Target, a BolA-like protein from Aconoidasida: MMALVEEKIRSALSPSILRLVDKSGGCGASFEAVIVSTMFEGKSLIDRHRLVNAAIAEEMSTIHAFSMKCHTPKEWEEKNKSQ
Starting binder, a 67-residue minibinder: QPRTTVAVMKRRPDLNDADGWVTLYPSLRKALRAVDIKESELIFDKEIDGYYAKSKGETYYIFILPN

The two are predicted to dock like this:
């Protein structure tokens, strides 16, 4: 499940950063992700999540929860300066 | 059967602010259970084409995403 979800996100969004964690102890039931992609540029928060949902729509049938933050590379760069 | 993913967030979606978590659930029932909101408590907001409600002092925004 995790490898397939990762592959589909990479294929659809070409992220420069993808951090994907299985929060269900390896059962594939709950995920957290940080996704950085130029495809989020100029898009509202909800539109960014529509892109991710479209990429993993099939897998969502077996996932209980998929939590995420979707950033542009510029937003991510700004965040890292504060860290 | 159409599958409907539901997005839940604590920020208004029309804010261009990616710092908040958004969670996708495989159904409205699962999303509402996760945040302890009853369907009868949802208020539709035309500006965002979505719903909002309060749970435990927090305002949640809820969107049905067609597949």
């Amino acid at each position: 499940m995790m490898a397939l979800v990762e592959e589909k996100i990479r294929s659809a969004l070409s992220p420069s950063i993808l951090r994907l964690v299985d929060k269900s102890g390896g059962c594939g039931a709950s995920f957290e992700a940080v996704i950085v992609s130029t495809m989020f540029e100029g898009k509202s928060l909800i539109d960014r999540h529509r892109l991710v949902n479209a990429a993993i729509a099939e897998e969502m049938s077996t996932i209980h929860a998929f939590s995420m933050k979707c950033h542009t590379p510029k937003e991510w760069e700004e965040k890292n300066k504060s860290q | 059967q159409p599958r409907t993913t539901v997005a839940v967030m604590k920020r208004r979606p029309d804010l261009n602010d990616a710092d908040g978590w958004v969670t996708l659930y495989p159904s409205l029932r699962k999303a509402l259970r996760a945040v302890d909101i009853k369907e009868s408590e949802l208020i539709f907001d035309k500006e965002i084409d979505g719903y909002y409600a309060k749970s435990k002092g927090e305002t949640y925004y809820i969107f049905i995403l067609p597949n």

Aconoidasida is the group that includes the malaria parasites, and BolA-like proteins are small proteins that often partner with glutaredoxins. Every structure and every binding effect described here was computed; none was measured.

The binder sits on a site with two faces. One is helical, with the target's L45, I46, H49, R50, N53 and M60 forming a mixed greasy and polar surface. The other is a strand, A65 to K69, with the acidic E75 and basic K79 on a helix nearby. The binder's second strand runs along the target's strand: binder V22 and L24 hydrogen-bond, backbone to backbone, with target M68 and F66. Binder T23 hydrogen-bonds to target S67, W21 covers the strand's far end, and D19 forms a salt bridge with target K79. Binder M9, P13 and F63 rest on the helical face, where T5 hydrogen-bonds to target N53.

Each variant below was built on the running best, the strongest predicted design up to that point.

## N67V

N67 is the binder's last residue, in a loop. It made only glancing contact with the target's N53 and A57. The mutation swapped its polar side chain for a greasy one.

Introducing N67V into the binder was predicted to keep its affinity for the target about level, so the starting design remained the running best. V67 still grazed A57 but no longer reached N53. A contact this light probably had little to lose.

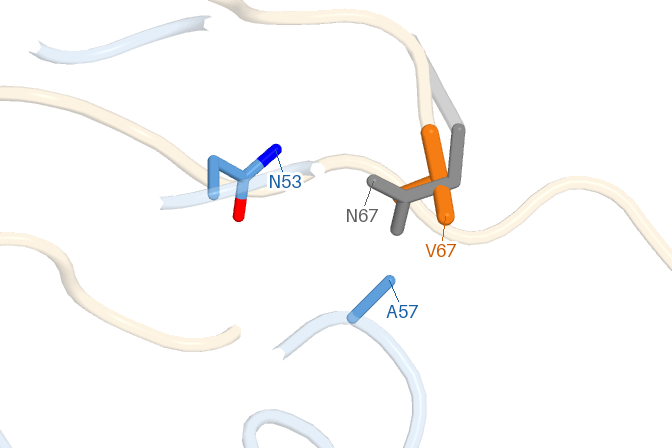
N67V in close-up, with the old side chain in gray, the new one in orange and the target's N53 and A57 in blue. Throughout, dashed lines are the polar contacts of just the one model drawn; only those that persist from model to model count as bonds in the text.

## V22G

V22 lies on the binder's second strand. Its side chain packed against the target's L45 and H49, while its backbone paired with M68. Glycine removes the side chain altogether.

V22G seemed to enhance predicted affinity, and it became the new running best. The backbone pairing with M68 survived, and the binder's M9 now packed on H49, which V22 had given up. Losing a bulky side chain may have eased crowding here, though the contacts alone don't prove it.

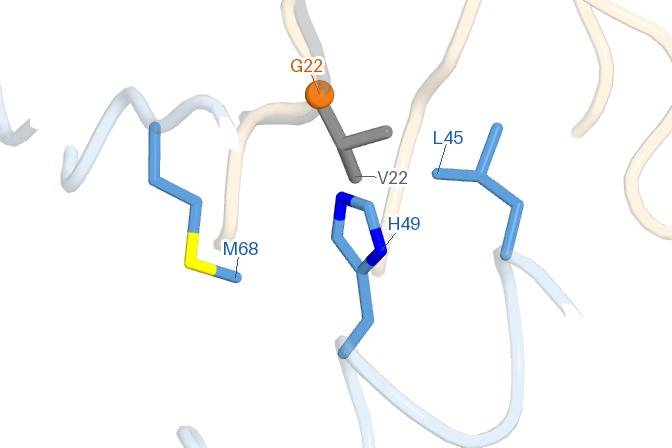
V22G beside the target's L45, H49 and M68.

## A7L

A7, on the binder's first strand, just brushed the target's I46. Leucine offers a much larger greasy side chain.

Under A7L, predicted binding to the target was essentially unaffected, and the running best stayed put. L7 did pack on H49, but the binder's P26 lost its contact with the target's M60. The gain and the loss may have roughly cancelled.

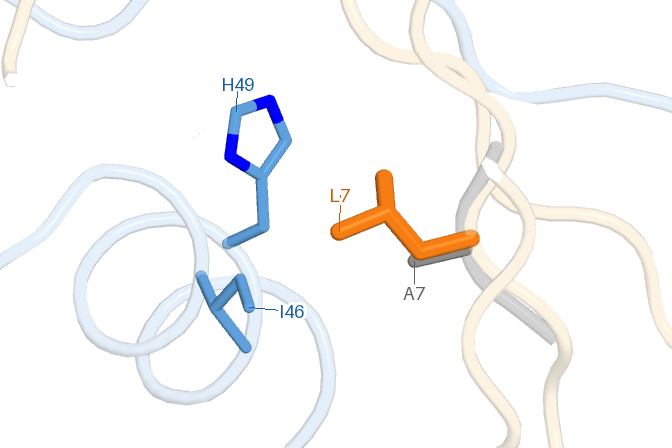
A7L beside the target's I46 and H49.

## T5R

T5, in a binder loop, packed on the target's N53 and hydrogen-bonded to it. Arginine is far longer and carries a positive charge.

As a variant of the running best, T5R was predicted to be a weaker binder of the target, and it was dropped. R5 reached M60 and hydrogen-bonded to the backbone of A57, but the hydrogen bond to N53 disappeared, as did one from the binder's N67 to the same residue. The new contacts probably didn't make up for that lost polar pairing.

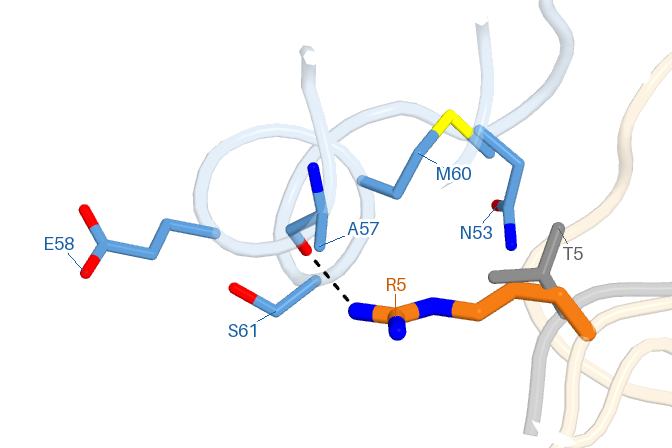
T5R beside the target's N53, A57, E58, M60 and S61.

## D17T

D17 sits in the loop before the binder's second strand and had no steady contact with the target. Threonine removes its negative charge.

For the D17T variant, predicted affinity relative to the running best stayed about level, so nothing was carried forward. T17 only grazed the target's L45. With so little contact before or after, a small effect is unsurprising.

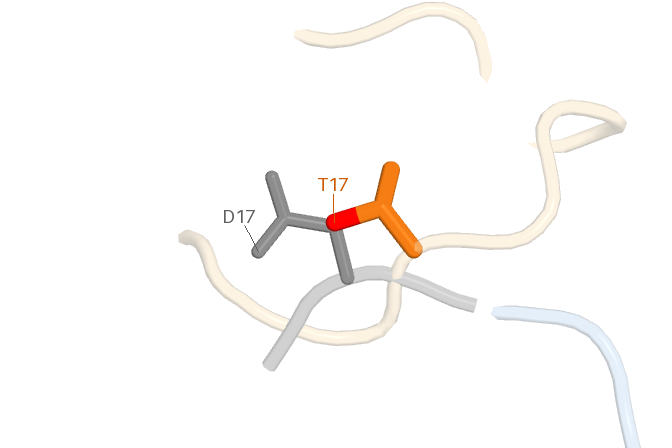
D17T, with no target residue close enough to be drawn.

## L24F

L24 is at the heart of the binder's second strand. Its side chain packed among the target's H49, N53, M60, F66 and M68, and its backbone paired with F66. Phenylalanine is also greasy, but larger and aromatic.

Introducing L24F into the binder lowered its predicted affinity for the target, and the running best was kept. F24 held all those contacts and added V52, yet binder T23 lost its packing on the target's A65. The bigger ring may simply fit this enclosed spot less well.

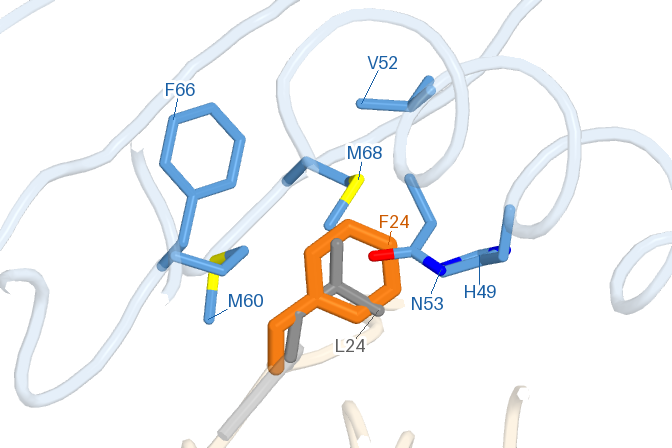
L24F beside the target's H49, V52, N53, M60, F66 and M68.

## P13H with L24F

This variant repeated L24F and added P13H. P13, in a binder loop, packed on the target's I46, while L24 held the central position just described.

Together, the two mutations seemed to diminish predicted affinity greatly, and neither was carried forward. H13 lost its steady contact with I46, while F24 stayed packed in place. The drop was larger than for L24F alone, which suggests that trading greasy proline for more polar histidine did further harm, though P13H was never tried by itself.

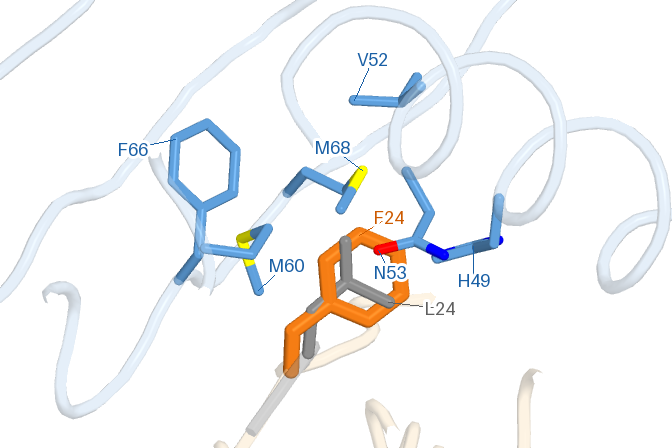
L24F, from the variant that also carried P13H, beside the target's H49, V52, N53, M60, F66 and M68.

## A18L

A18, in the loop leading to the second strand, packed on the target's E75. Leucine extends the greasy side chain.

Under A18L, predicted binding to the target was about the same, leaving the running best in place. L18 packed on H71 as well as E75, and its backbone hydrogen-bonded to H71. More greasy surface beside an acidic residue may bring little benefit.

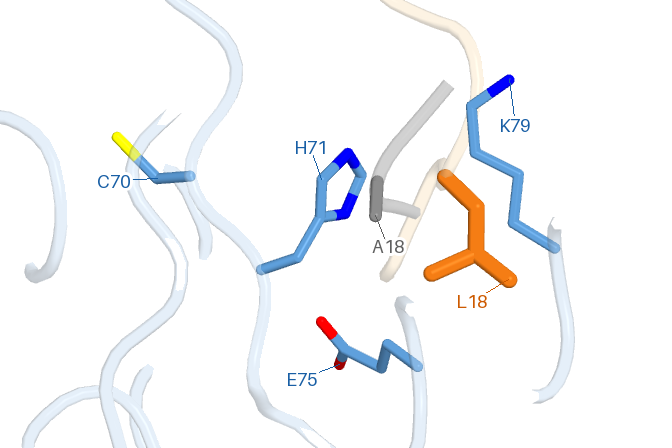
A18L beside the target's C70, H71, E75 and K79.

## M9F

M9, on the binder's first strand, packed on the target's L45 and H49. Phenylalanine replaces a flexible greasy side chain with a rigid aromatic one.

As a variant of the running best, M9F was predicted to be an equally effective binder of the target, give or take, so M9 stayed. F9 kept both contacts and added I46, while binder L24 lost its side-chain packing on F66. Either greasy side chain seems to suit this patch.

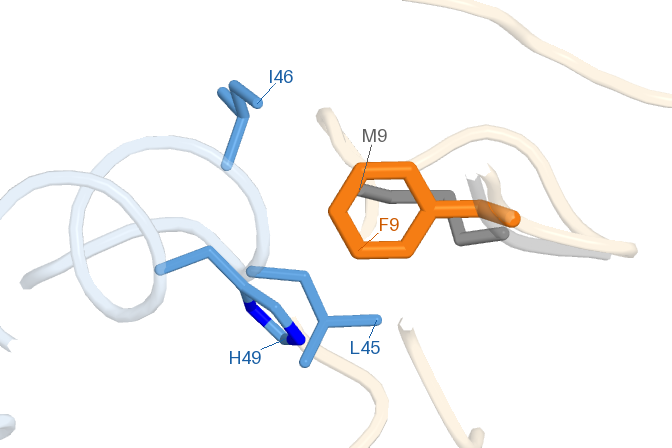
M9F beside the target's L45, I46 and H49.

## Y25Q with L65Q

Two greasy contacts became polar here. Y25, at the end of the binder's second strand, packed on the target's A65. L65, in a loop near the binder's end, packed on R50 and N53.

For the variant with Y25Q and L65Q, predicted affinity relative to the running best fell a long way, and both mutations were dropped. Q25 made only passing contact with the target, and Q65 kept R50 but lost N53. Lost greasy packing is the likely cause, but the pair can't show which mutation cost more.

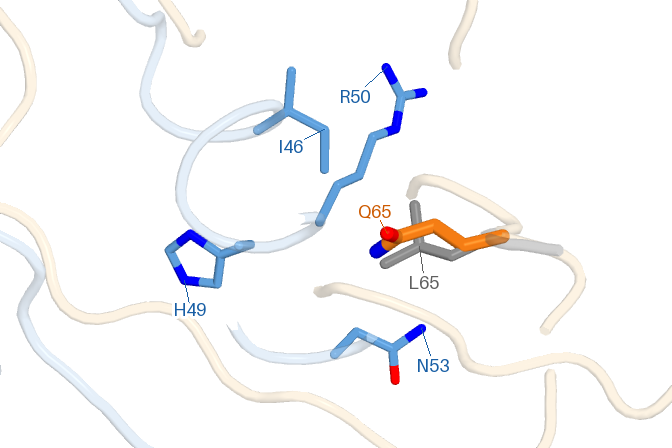
L65Q beside the target's I46, H49, R50 and N53.

## D17A with L65H

D17 still had no steady target contact, and L65 packed on the target's R50 and N53. This variant made the first residue small and greasy and the second polar and aromatic.

Introducing D17A and L65H into the binder lowered its predicted affinity for the target, so the running best held. A17 packed on L45, and H65 swapped N53 for I46 while keeping R50. Elsewhere, binder L24 and P26 lost packing on F66 and M60, which may explain the drop, but neither mutation can be singled out.

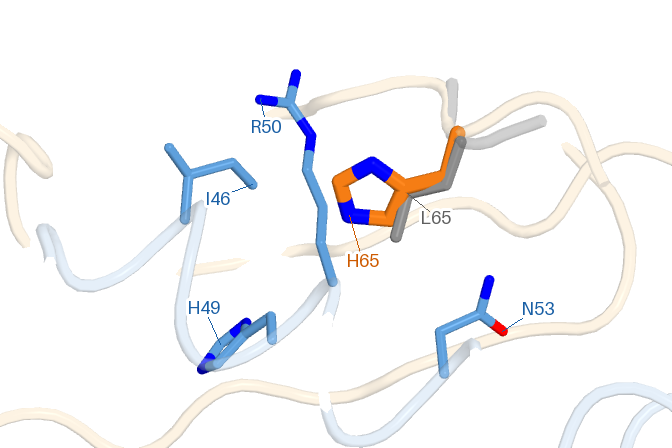
L65H beside the target's I46, H49, R50 and N53.

## D17E

Here D17, again without a steady contact, became glutamate, which keeps the negative charge on a longer side chain.

D17E seemed to leave predicted affinity more or less intact, and it was not carried forward. E17 found no steady partner on the target either. The extra length evidently gave it nothing firm to hold.

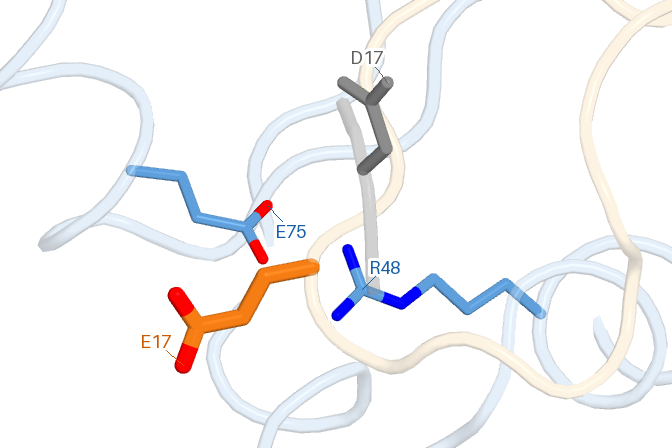
D17E beside the target's R48 and E75.

## A18T with K38R

A18 packed on the target's E75. K38, in another binder loop, had no steady target contact, and arginine keeps its positive charge.

Under A18T and K38R, predicted binding to the target was better, and both mutations joined the running best. T18 hydrogen-bonded to E75 and packed on R48, while R38 still touched nothing steadily. Binder D19 also gained a salt bridge with the target's K69. A small polar residue beside E75 is a plausible source of the gain, but the two mutations weren't separated.

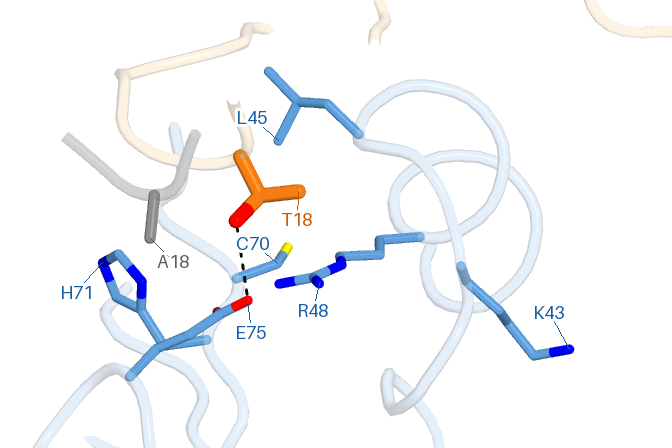
A18T beside the target's K43, L45, R48, C70, H71 and E75.

## D17N

D17 was still without a steady target contact. Asparagine is similar in size but has no charge.

As a variant of the running best, D17N was predicted to be a roughly equal binder of the target, so D17 stayed. N17 only skimmed L45. Binder R3 gained packing on the target's S61, while W21 lost its contact with E32. The charge at this position appears to matter little.

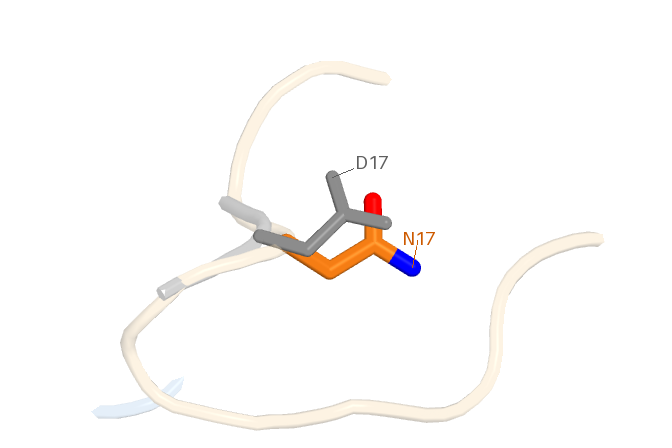
D17N, with no target residue close enough to be drawn.

## T5R on the updated binder

T5R returned, now alongside G22, T18 and R38. T5 was still packed on the target's N53 and hydrogen-bonded to it.

For the T5R variant, predicted affinity relative to the running best fell sharply, and T5 was kept. R5 packed on N53 and M60, but the hydrogen bonds to N53 from binder positions 5 and 67 were lost again. This time arginine gained no hydrogen bond in return, which may be why the drop was steeper.

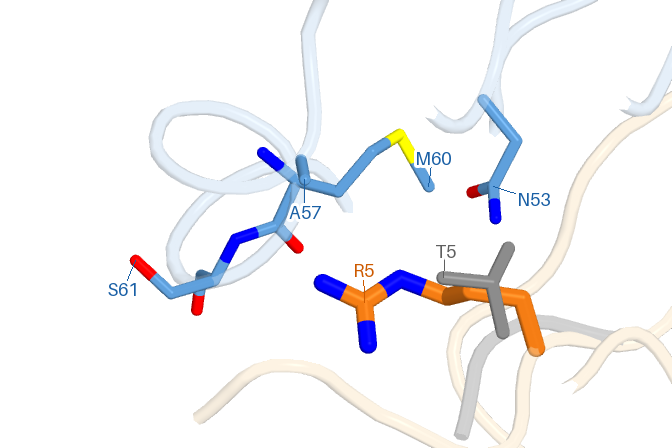
T5R in the updated binder, beside the target's N53, A57, M60 and S61.

## T23L

T23, on the binder's second strand, packed on the target's A65 and S67 and hydrogen-bonded to S67. Leucine is larger and can't form that side-chain hydrogen bond.

Introducing T23L into the binder lowered its predicted affinity for the target, and the running best was unchanged. L23 kept only its packing on S67. New contacts from binder R3 and N67, to S61 and A57, didn't rescue it. The lost hydrogen bond is the likeliest reason.

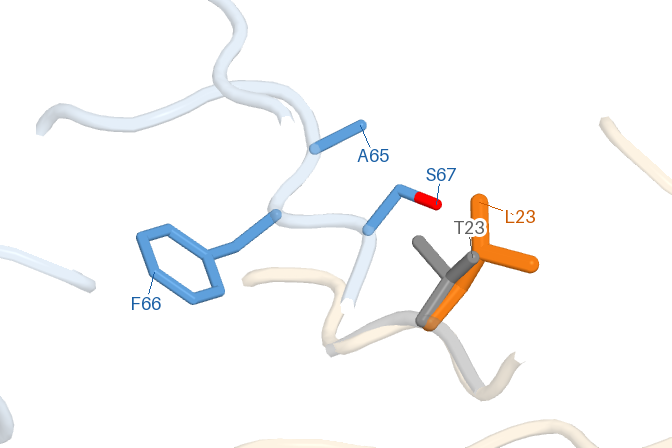
T23L beside the target's A65, F66 and S67.

## G20Q

G20, just before W21 in the binder, had only slight contact with the target's M68 and K69. Glutamine gives the position a long, polar, uncharged side chain.

G20Q seemed to enhance predicted affinity, and it became the new running best. Q20 packed on the target's L45, and binder L65 now packed on H49. The likely benefit is extra contact surface where glycine offered almost none.

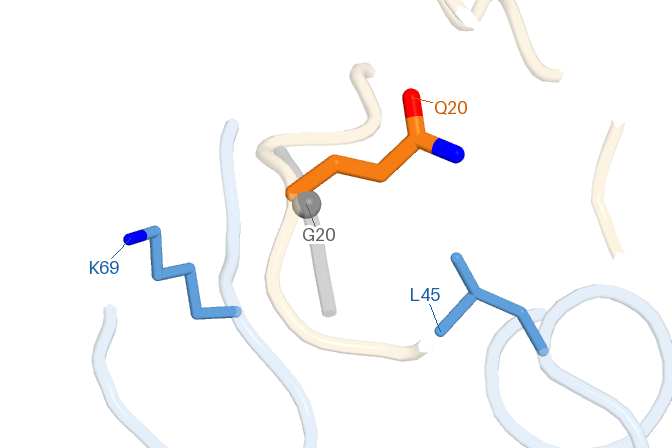
G20Q beside the target's L45 and K69.

## The final design

Final binder: QPRTTVAVMKRRPDLNDTDQWGTLYPSLRKALRAVDIRESELIFDKEIDGYYAKSKGETYYIFILPN

The best design carries V22G, A18T, K38R and G20Q, and is predicted to bind far more strongly than the starting one.

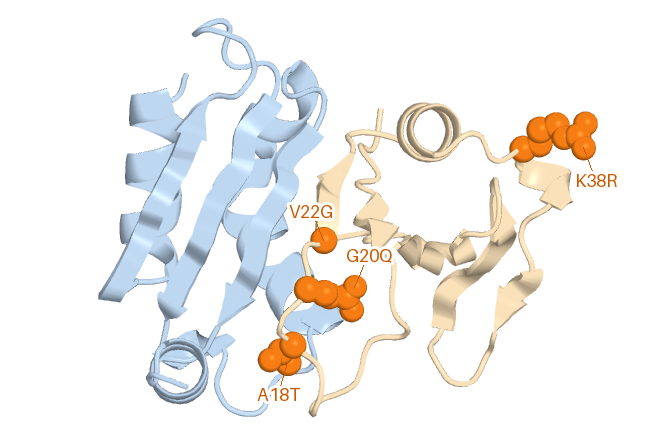
The whole final complex, with the target in pale blue, the binder in pale orange and the side chains that differ from the start as orange spheres.

## What this target wants from a binder

The predictions favor a binder strand laid along the target's F66 and M68, held by backbone hydrogen bonds. On that strand, position 22 did better as glycine than as valine, position 23 wants threonine for the target's S67, and position 24 wants leucine rather than the larger phenylalanine.

On the helical face, position 5 favors a small polar threonine that can hydrogen-bond to N53; arginine was predicted to be worse both times. Position 9 accepts methionine or phenylalanine against L45 and H49.

In the loop before the strand, glutamine at 20 is favored over glycine. Threonine at 18 looks promising beside E75, though it was tested only with K38R. D19 pairs with the basic K69 and K79, so an acid makes sense there, although no variant tested it. Position 17 tolerated threonine, glutamate and asparagine, and positions 7 and 67 each tolerated the one change tried.

The main things to avoid are bulk at position 24 and the loss of the hydrogen bonds to N53 and S67. Polar replacements at 13, 25 and 65 also deserve caution, but they appeared only in combinations, so their separate costs remain unknown.